Scientist: How does a binder grip a surface where an acidic loop and arginines lie among water-shy aromatic rings? That is the problem posed by this site on a ubiquitin-hydrolase Zn-finger-containing protein from Micrococcaceae. Our binder is a nanobody, numbered sequentially along its chain.

The target sequence is: MENRSNNRPIPGISLSSVPSGTGCLECLSGAEPGWWVHLRRCAQCGHIGCCDSSPSQHASAHARTLGHPVITSYEPEEDWFYETNTKKFFRGPRLPDPQSRPLEQPVPAPAEKVPTDWRERIHR

The starting nanobody is: DVQLQASGGGSVQAGGSLRLSCVASQNVSDFETVGWYRQVPGSQRERVALIVGDLANPAGSVEGRFTISRDNAKNSIYLQMNNLKPEDSAVYYCRAVDYFVYWGQGTQVTVSS

Here is the predicted structure of the unmutated complex.
Amino acid sequence: MENRSNNRPIPGISLSSVPSGTGCLECLSGAEPGWWVHLRRCAQCGHIGCCDSSPSQHASAHARTLGHPVITSYEPEEDWFYETNTKKFFRGPRLPDPQSRPLEQPVPAPAEKVPTDWRERIHR
Amino acid sequence: DVQLQASGGGSVQAGGSLRLSCVASQNVSDFETVGWYRQVPGSQRERVALIVGDLANPAGSVEGRFTISRDNAKNSIYLQMNNLKPEDSAVYYCRAVDYFVYWGQGTQVTVSS
Repeated sequence: MENRSNNRPIPGISLSSVPSGTGCLECLSGAEPGWWVHLRRCAQCGHIGCCDSSPSQHASAHARTLGHPVITSYEPEEDWFYETNTKKFFRGPRLPDPQSRPLEQPVPAPAEKVPTDWRERIHR
Repeated sequence: DVQLQASGGGSVQAGGSLRLSCVASQNVSDFETVGWYRQVPGSQRERVALIVGDLANPAGSVEGRFTISRDNAKNSIYLQMNNLKPEDSAVYYCRAVDYFVYWGQGTQVTVSS
């Protein structure tokens, strides 16, 4: 397949990266406590991980561990990018679909893992 | 809870200007994102412009014509709309996000040719 992303590369972003799934990869793979508030998409490899307000902060951990410092929102109707080393928001290119988690997915999620006191357990 | 009150819509001829306002019941600096969206009946809602951190990000279709801003002292989010076109006619909604998504009630913008 011809790679239409052969224009000038954008550091930390792969125009062919496909999301790893519909929720935080590590939480769904058994990491505890296993729930998240918002989701982020690694712009380089498509890893879907939980945001820094979430108990486990897997998106940031992925960025550090893999050296993939660029993330984008995986929340519906949001299209901002964020460079985690410089802490700068910016406009980025459209990445492969899906553009967000399922619209029907609750926040926080998954519902069966979310404790009743979850608001006391998020990071501020 | 958080409430957003949108205003400033109305009728204007093509080429005109309007300024939309959205007043929040809490400090607007506490939101992760703030923005304006619009919807025409029968169509999907679309992003018009949003602010995240220090980035103001207008949609391509309105870039150069619309400017989003916020005034933390007034707990307000604004959309300055210049050079309005009939295709800009829609209900405009302000949106703010912290852990939850909050929507204003909408304000109608009607642009006649």

Colleague: All the structures and outcomes here are model predictions, untested by experiment. At the outset, the nanobody's CDR2 loop lies against target Trp80, Phe89, Phe90 and Arg91, while CDR3 reaches target Val37, His38, Trp118 and Ile122. Nanobody arginines face the target's acidic loop, Glu77 to Asp79.

Scientist: With that design as the current lead, how does a trial of Val52Tyr and Ala56Tyr, both in CDR2, compare?

Colleague: It is predicted to bind far more weakly. Val52 rests against target Trp80 and Phe89, while Ala56 has no lasting contact. With both tyrosines, no reliable bound arrangement emerges, so contacts can't explain the loss.

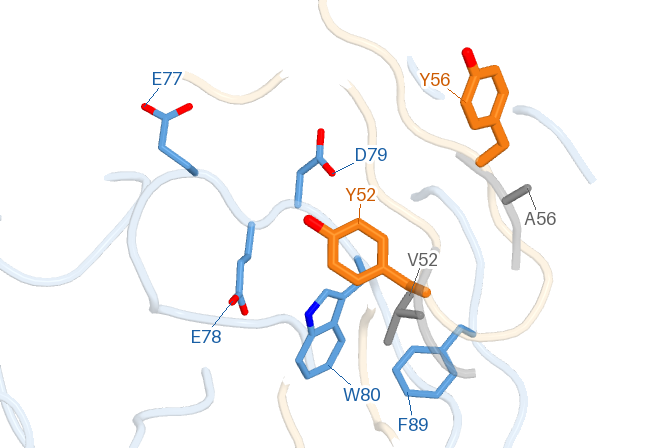
Val52Tyr and Ala56Tyr near target Asp79, Trp80 and Phe89, with old side chains gray, new ones orange and target residues blue. Here and below, any dashes link polar atoms that lie close in one sampled model; some don't hold up in repeat predictions, and the text doesn't count them.

Scientist: Does Val52Ser, with Tyr99Glu in CDR3, hold the target more firmly?

Colleague: No, much less firmly, by prediction. Ser52 still touches target Trp80 and Phe89. Tyr99 contacts target Val37 and Ile122 and makes a backbone hydrogen bond to His38; Glu99 keeps only Ile122 and adds a salt bridge to target Arg124. Contacts with the acidic loop also weaken. The new charge pair apparently can't cover those losses.

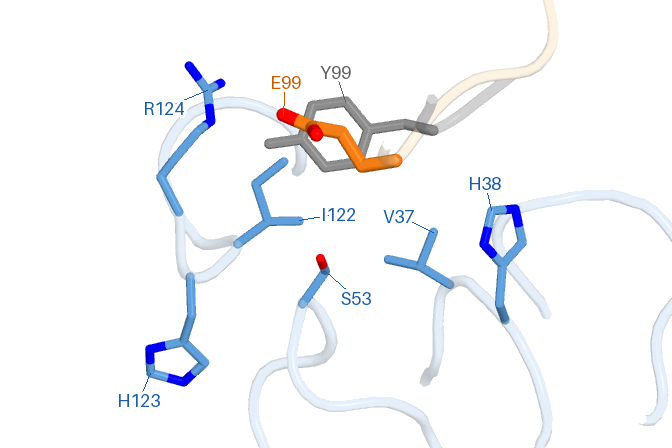
Tyr99Glu with target Val37, His38, Ile122 and Arg124.

Scientist: Which way do Gly53Gln in CDR2 and Tyr99His push binding?

Colleague: Sharply downward, in the model. Gly53 only grazes target Phe89, and histidine puts a more polar ring in Tyr99's place. The variant can't be placed with confidence, leaving the cause open.

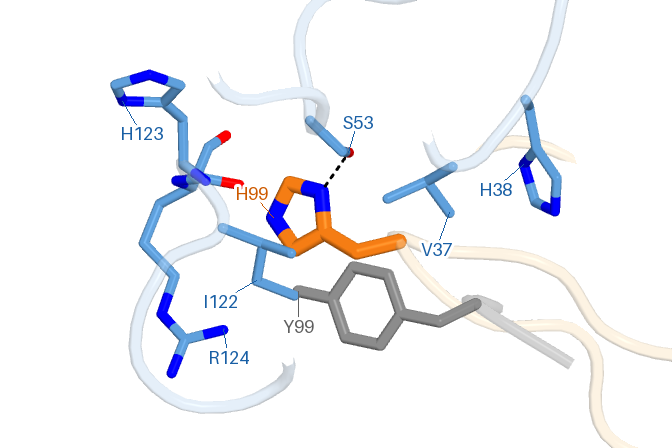
Tyr99His with target Val37, His38 and Ile122.

Scientist: How does Gly53Gln fare with Tyr99Ile?

Colleague: Predicted binding is far weaker. Ile99 keeps the old contacts and adds target Trp118, but Gln53 finds no steady partner. Nanobody Asn57 stops leaning on target Arg91, and nanobody Arg95 loses its hydrogen bond to target Pro76. Losing glycine's flexibility may disturb CDR2, though neither change is isolated.

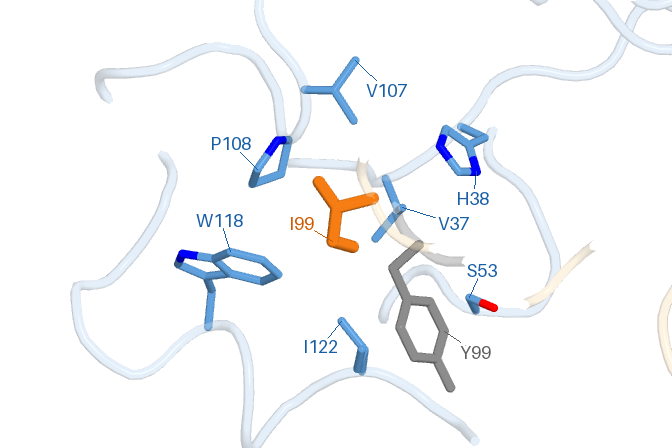
Tyr99Ile with target Val37, His38, Trp118 and Ile122.

Scientist: Is the grip firmer with Val97Trp and Tyr99Phe, both in CDR3?

Colleague: No, it is expected to be much looser. Val97 just brushes target His38 and Glu78, so tryptophan adds considerable bulk beside polar groups, while Phe99 drops a hydroxyl. No dependable structure shows which matters.

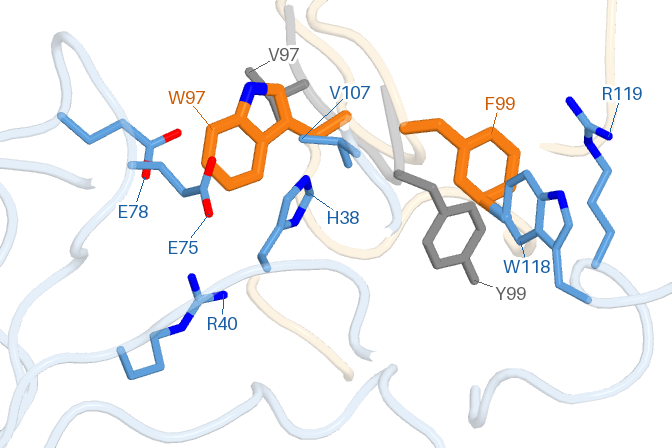
Val97Trp and Tyr99Phe with target His38, Arg40, Glu78 and Trp118.

Scientist: Where do Val52Trp and Tyr99Val take binding?

Colleague: A long way down, as computed. Trp52 adds target Asp79 to Trp80 and Phe89, and Val99 trades target Val37 for Trp118. But the framework loses contacts: Arg45 with target Glu77, Arg47 with target Asp79, and Glu63 with target Arg91. The large ring may displace those charged partners.

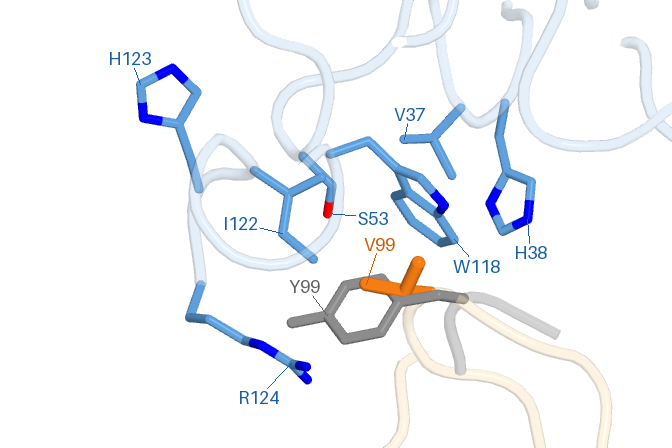
Tyr99Val with target Val37, His38, Trp118 and Ile122.

Scientist: How does Val52Ile with Tyr99Leu compare?

Colleague: It is predicted to bind more tightly and becomes the current lead. Ile52 offers an extra carbon to the same target rings, Trp80 and Phe89. Leu99 trades target Val37 for Trp118, retaining Ile122 and the His38 hydrogen bond. Nanobody Glu32 also escapes the like charge of target Glu78. Snugger packing and less repulsion are plausible reasons, with credit shared by the pair.

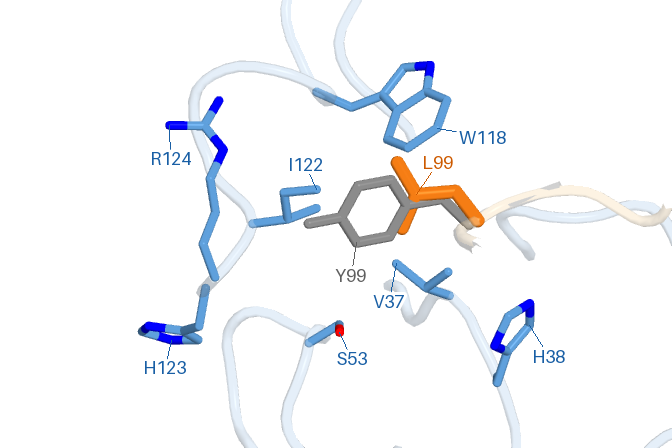
Tyr99Leu with target Val37, His38, Trp118 and Ile122.

Scientist: Do Asn57Arg in CDR2 and Phe100Leu in CDR3 give a firmer hold?

Colleague: No, a far weaker one in the prediction. Asn57 lies against target Arg91, and Phe100 against target Trp118. The pair brings positive charges together and removes a ring, but without a trustworthy complex either explanation is conjecture.

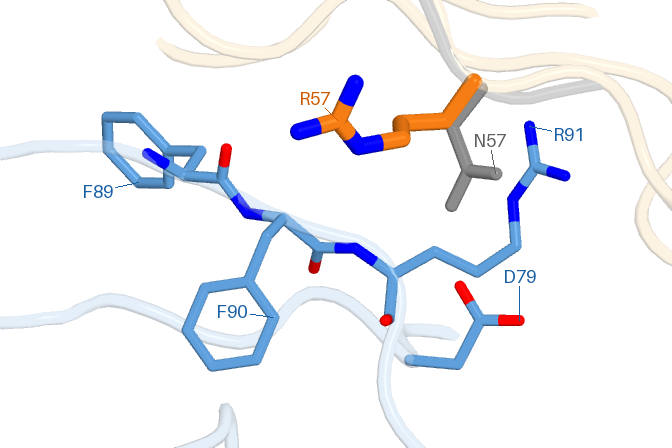
Asn57Arg, laid onto the earlier design's pose, near target Asp79, Phe89 and Arg91.

Scientist: Which way does Leu55Tyr, alone in CDR2, move binding?

Colleague: Downward, in the model. Like leucine, tyrosine covers target Phe89 and Phe90 on their strand, and it adds a hydrogen bond to the backbone of target Arg91. However, nanobody Asn57 loses its close fit against that arginine, so an added hydrogen bond need not be a net gain.

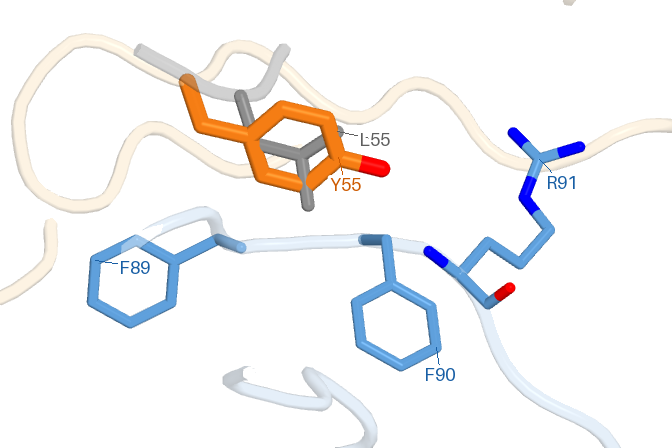
Leu55Tyr with target Phe89, Phe90 and Arg91.

Scientist: Describe the trial of Leu55Phe with Phe100Trp.

Colleague: It is expected to bind more weakly than the current lead. Phe55 reaches target Arg91 as well as Phe89 and Phe90, and Trp100 extends from target Trp118 to Arg119. Both touch more, so the contacts don't account for the decline.

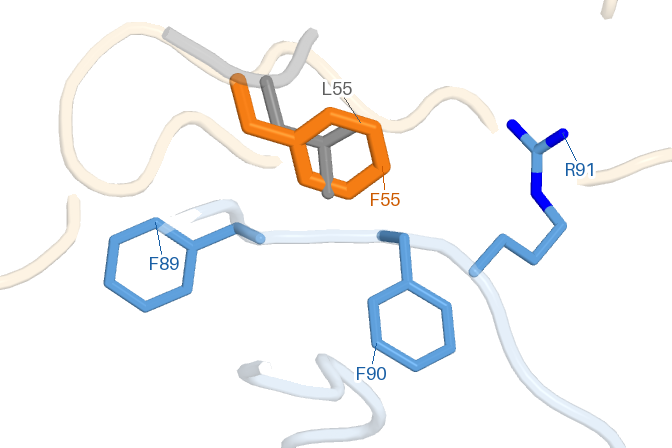
Leu55Phe with target Phe89, Phe90 and Arg91.

Scientist: Does Ile52Met with Leu55Tyr bind more firmly?

Colleague: No, far less firmly, as modelled. The branched side chains that meet target Trp80, Phe89 and Phe90 give way to a flexible chain and a ring, and no convincing pose remains. Tyr55 alone costs less, suggesting that methionine adds to the harm.

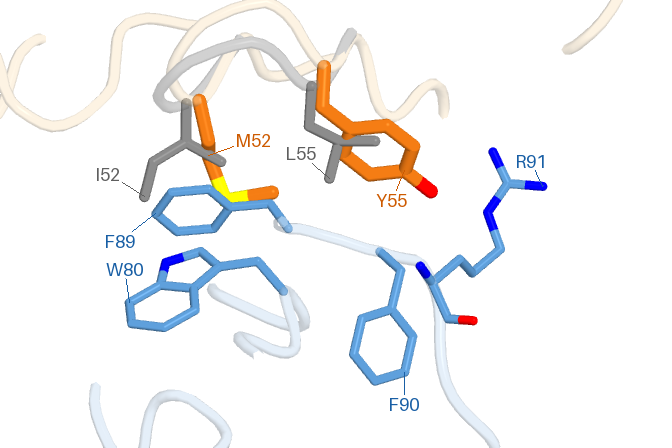
Ile52Met and Leu55Tyr with target Trp80, Phe89, Phe90 and Arg91.

Scientist: In which direction do Leu55Trp and Leu99Tyr push binding?

Colleague: Upward, by prediction, so both join Ile52 in the current lead. Trp55 spans target Phe89, Phe90 and Arg91, although nanobody Asn57 again loses its packing against Arg91. The restored Tyr99 regains target Val37 while keeping Trp118, Ile122 and the His38 hydrogen bond. Broad rings may suit both patches, but Phe55 reached the same residues without a gain, and neither change is isolated.

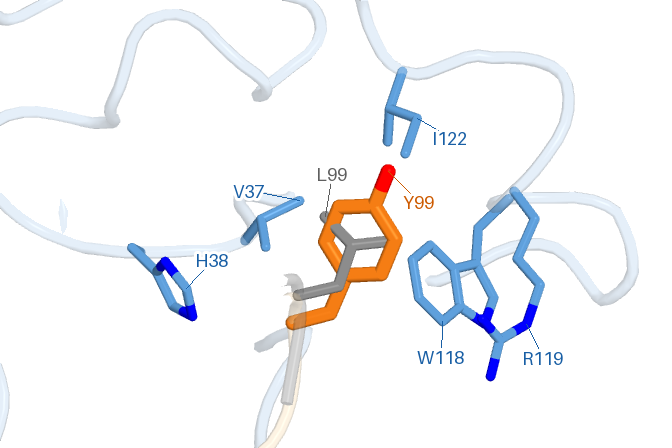
Leu99Tyr with target Val37, His38, Trp118 and Ile122.

Scientist: How does Trp55Leu with Phe100Leu compare?

Colleague: Its predicted binding is weaker. Leu55 keeps target Phe89 and Phe90 but gives up Arg91, and Leu100 still meets target Trp118. Nanobody Arg45 loses its salt bridge to target Glu77, and Tyr99 slips off target Val37. The smaller side chains may seat the whole interface less well.

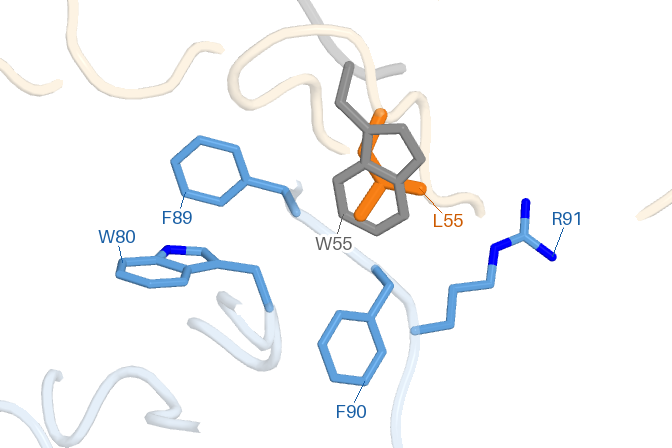
Trp55Leu with target Trp80, Phe89, Phe90 and Arg91.

Scientist: Is the target held more firmly after Trp55Val and Asn57Tyr?

Colleague: No, the computed hold is much weaker. These changes shrink the cover over target Phe89 and Phe90 and replace the amide that hydrogen-bonds to target Arg91. The resulting geometry is too uncertain to assign blame.

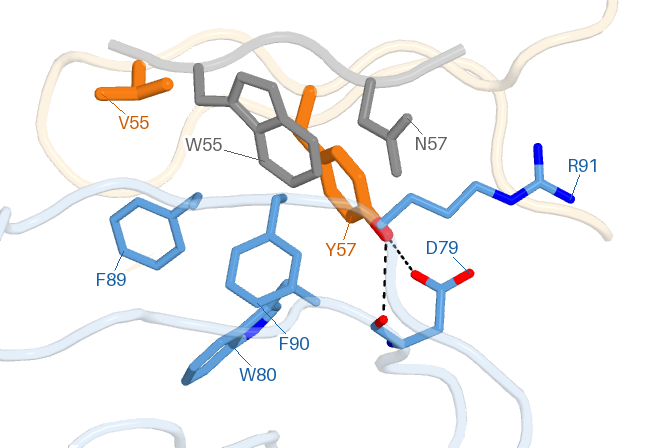
Trp55Val and Asn57Tyr with target Trp80, Phe89, Phe90 and Arg91.

Scientist: Where does Asn57Asp alone send binding?

Colleague: Upward in the prediction, and it is carried into the current lead. The hydrogen bond to target Arg91 becomes a salt bridge with close packing. Aspartate adds a complementary charge at almost the same size, which probably outweighs nanobody Arg47's looser fit against target Asp79.

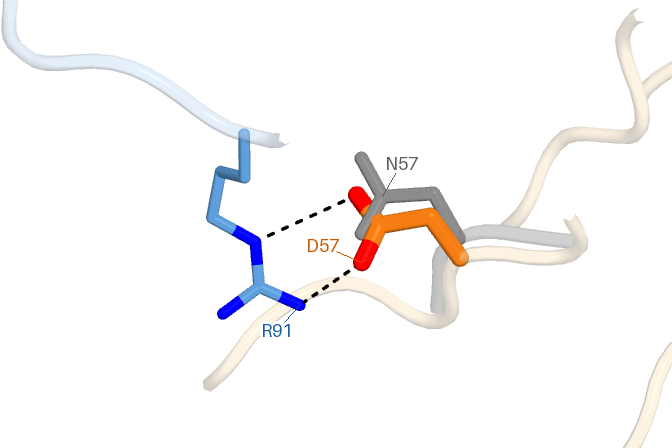
Asn57Asp with target Arg91.

Scientist: How does the variant with Ile52Val and Asp57Glu bind?

Colleague: More weakly, according to the model. Val52 keeps target Trp80 and Phe89, and nanobody Leu50 now touches Trp80. Glu57 preserves the salt bridge to target Arg91 but not the packing, and nanobody Trp55, Pro58 and Glu63 lose their contacts with that arginine. The longer acid may disrupt this cluster, though valine could contribute.

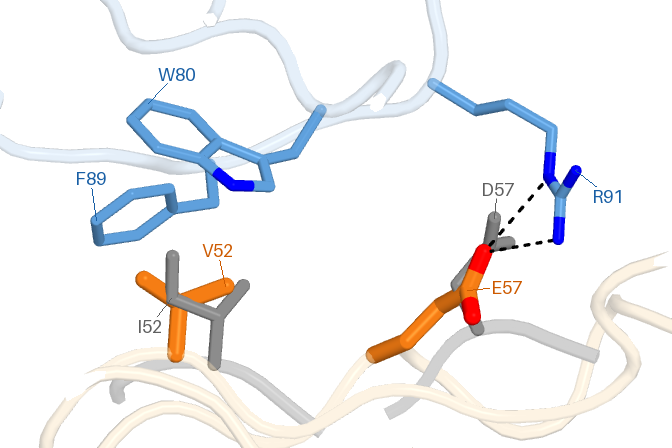
Ile52Val and Asp57Glu with target Trp80, Phe89 and Arg91.

Scientist: Does Arg95Lys, in CDR3, tighten the hold?

Colleague: No, it is predicted to loosen it. Arginine both hydrogen-bonds to the backbone of target Pro76 and forms a salt bridge with Glu78. Lysine manages only a hydrogen bond to the backbone of target Glu77. The charge is unchanged, so arginine's reach and forked tip seem to matter.

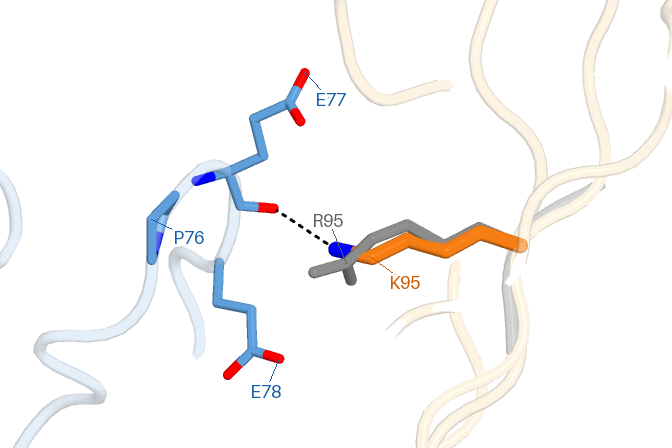
Arg95Lys with target Pro76, Glu77 and Glu78.

Scientist: Which way do Trp55Ile and Phe100Tyr push binding?

Colleague: Steeply downward, as modelled. Isoleucine offers less surface to target Phe89, Phe90 and Arg91, and tyrosine adds a hydroxyl to the ring beside target Trp118. No credible complex is available to separate their effects.

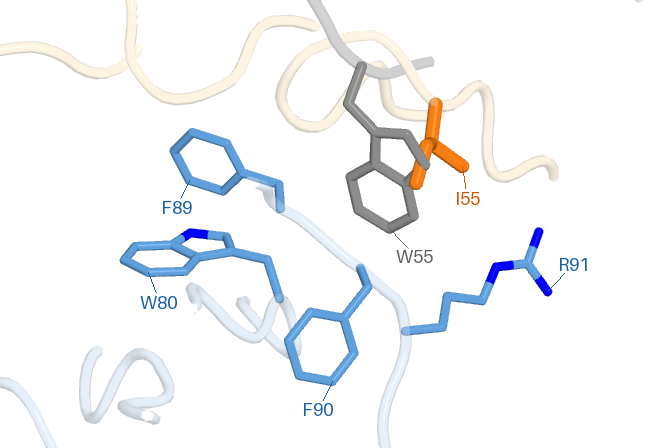
Trp55Ile with target Trp80, Phe89, Phe90 and Arg91.

Scientist: How does Asp57Tyr compare with the current lead?

Colleague: It is expected to bind about as well, so Asp57 stays. Tyrosine gives up the salt bridge but lies against target Asp79, Trp80 and Arg91, hydrogen-bonding to Asp79. Wider contact apparently makes up for the charge. That also points to Val55 as the likelier problem in its earlier pairing with Tyr57.

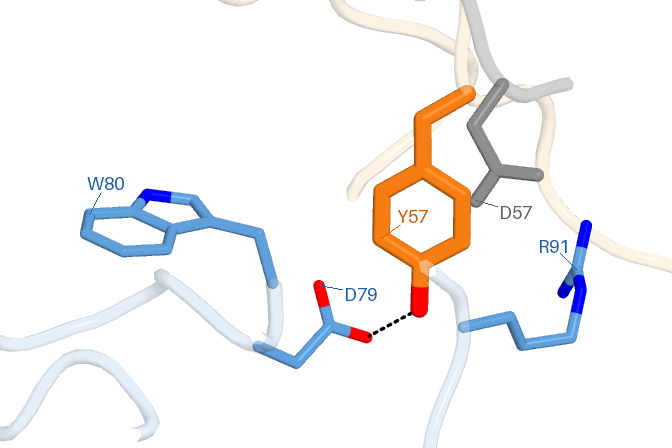
Asp57Tyr with target Asp79, Trp80 and Arg91.

Scientist: Which design is best overall?

Colleague: The one carrying Val52Ile, Leu55Trp and Asn57Asp, with position 99 back at tyrosine. It is predicted to bind far better than the start, and its interface is modelled with confidence.

Its sequence is: DVQLQASGGGSVQAGGSLRLSCVASQNVSDFETVGWYRQVPGSQRERVALIIGDWADPAGSVEGRFTISRDNAKNSIYLQMNNLKPEDSAVYYCRAVDYFVYWGQGTQVTVSS

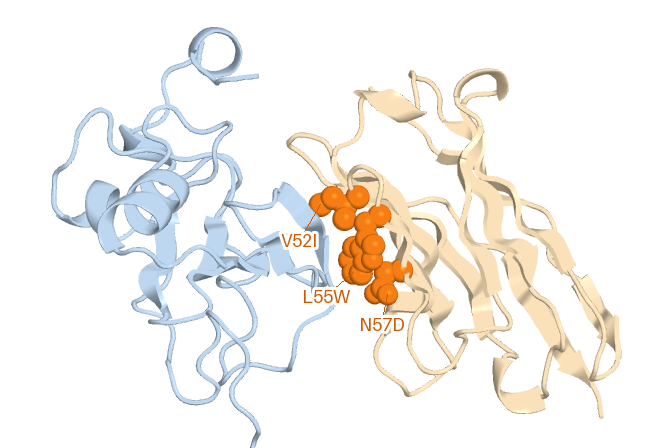
The final complex, target pale blue and nanobody pale orange, with side chains that differ from the start as orange spheres.

Scientist: What does this target want from a binder?

Colleague: The predictions favor hydrophobic cover ringed by well-placed charges. In CDR2, that means Ile52 against target Trp80 and Phe89, and Trp55 across target Phe89, Phe90 and Arg91. Position 57 suits a short acid facing that arginine, or a tyrosine with a wider footprint. In CDR3, they favor Tyr99 among target Val37, Trp118 and Ile122, with leucine also workable, and Phe100 against Trp118. Most of these preferences come from paired changes, so they remain tentative.

They also favor preserving the charge network: nanobody Arg45, Arg47 and Arg95 with target Glu77, Asp79 and Glu78 respectively, nanobody Glu32 with target Arg40, and nanobody Glu63 with target Arg91. Avoid lysine at 95, and be wary of replacing Gly53 or Phe100, putting large rings at 52, shrinking Trp55, or placing a positive charge at 57. Above all, the predictions discourage winning a local contact at the expense of the surrounding salt bridges.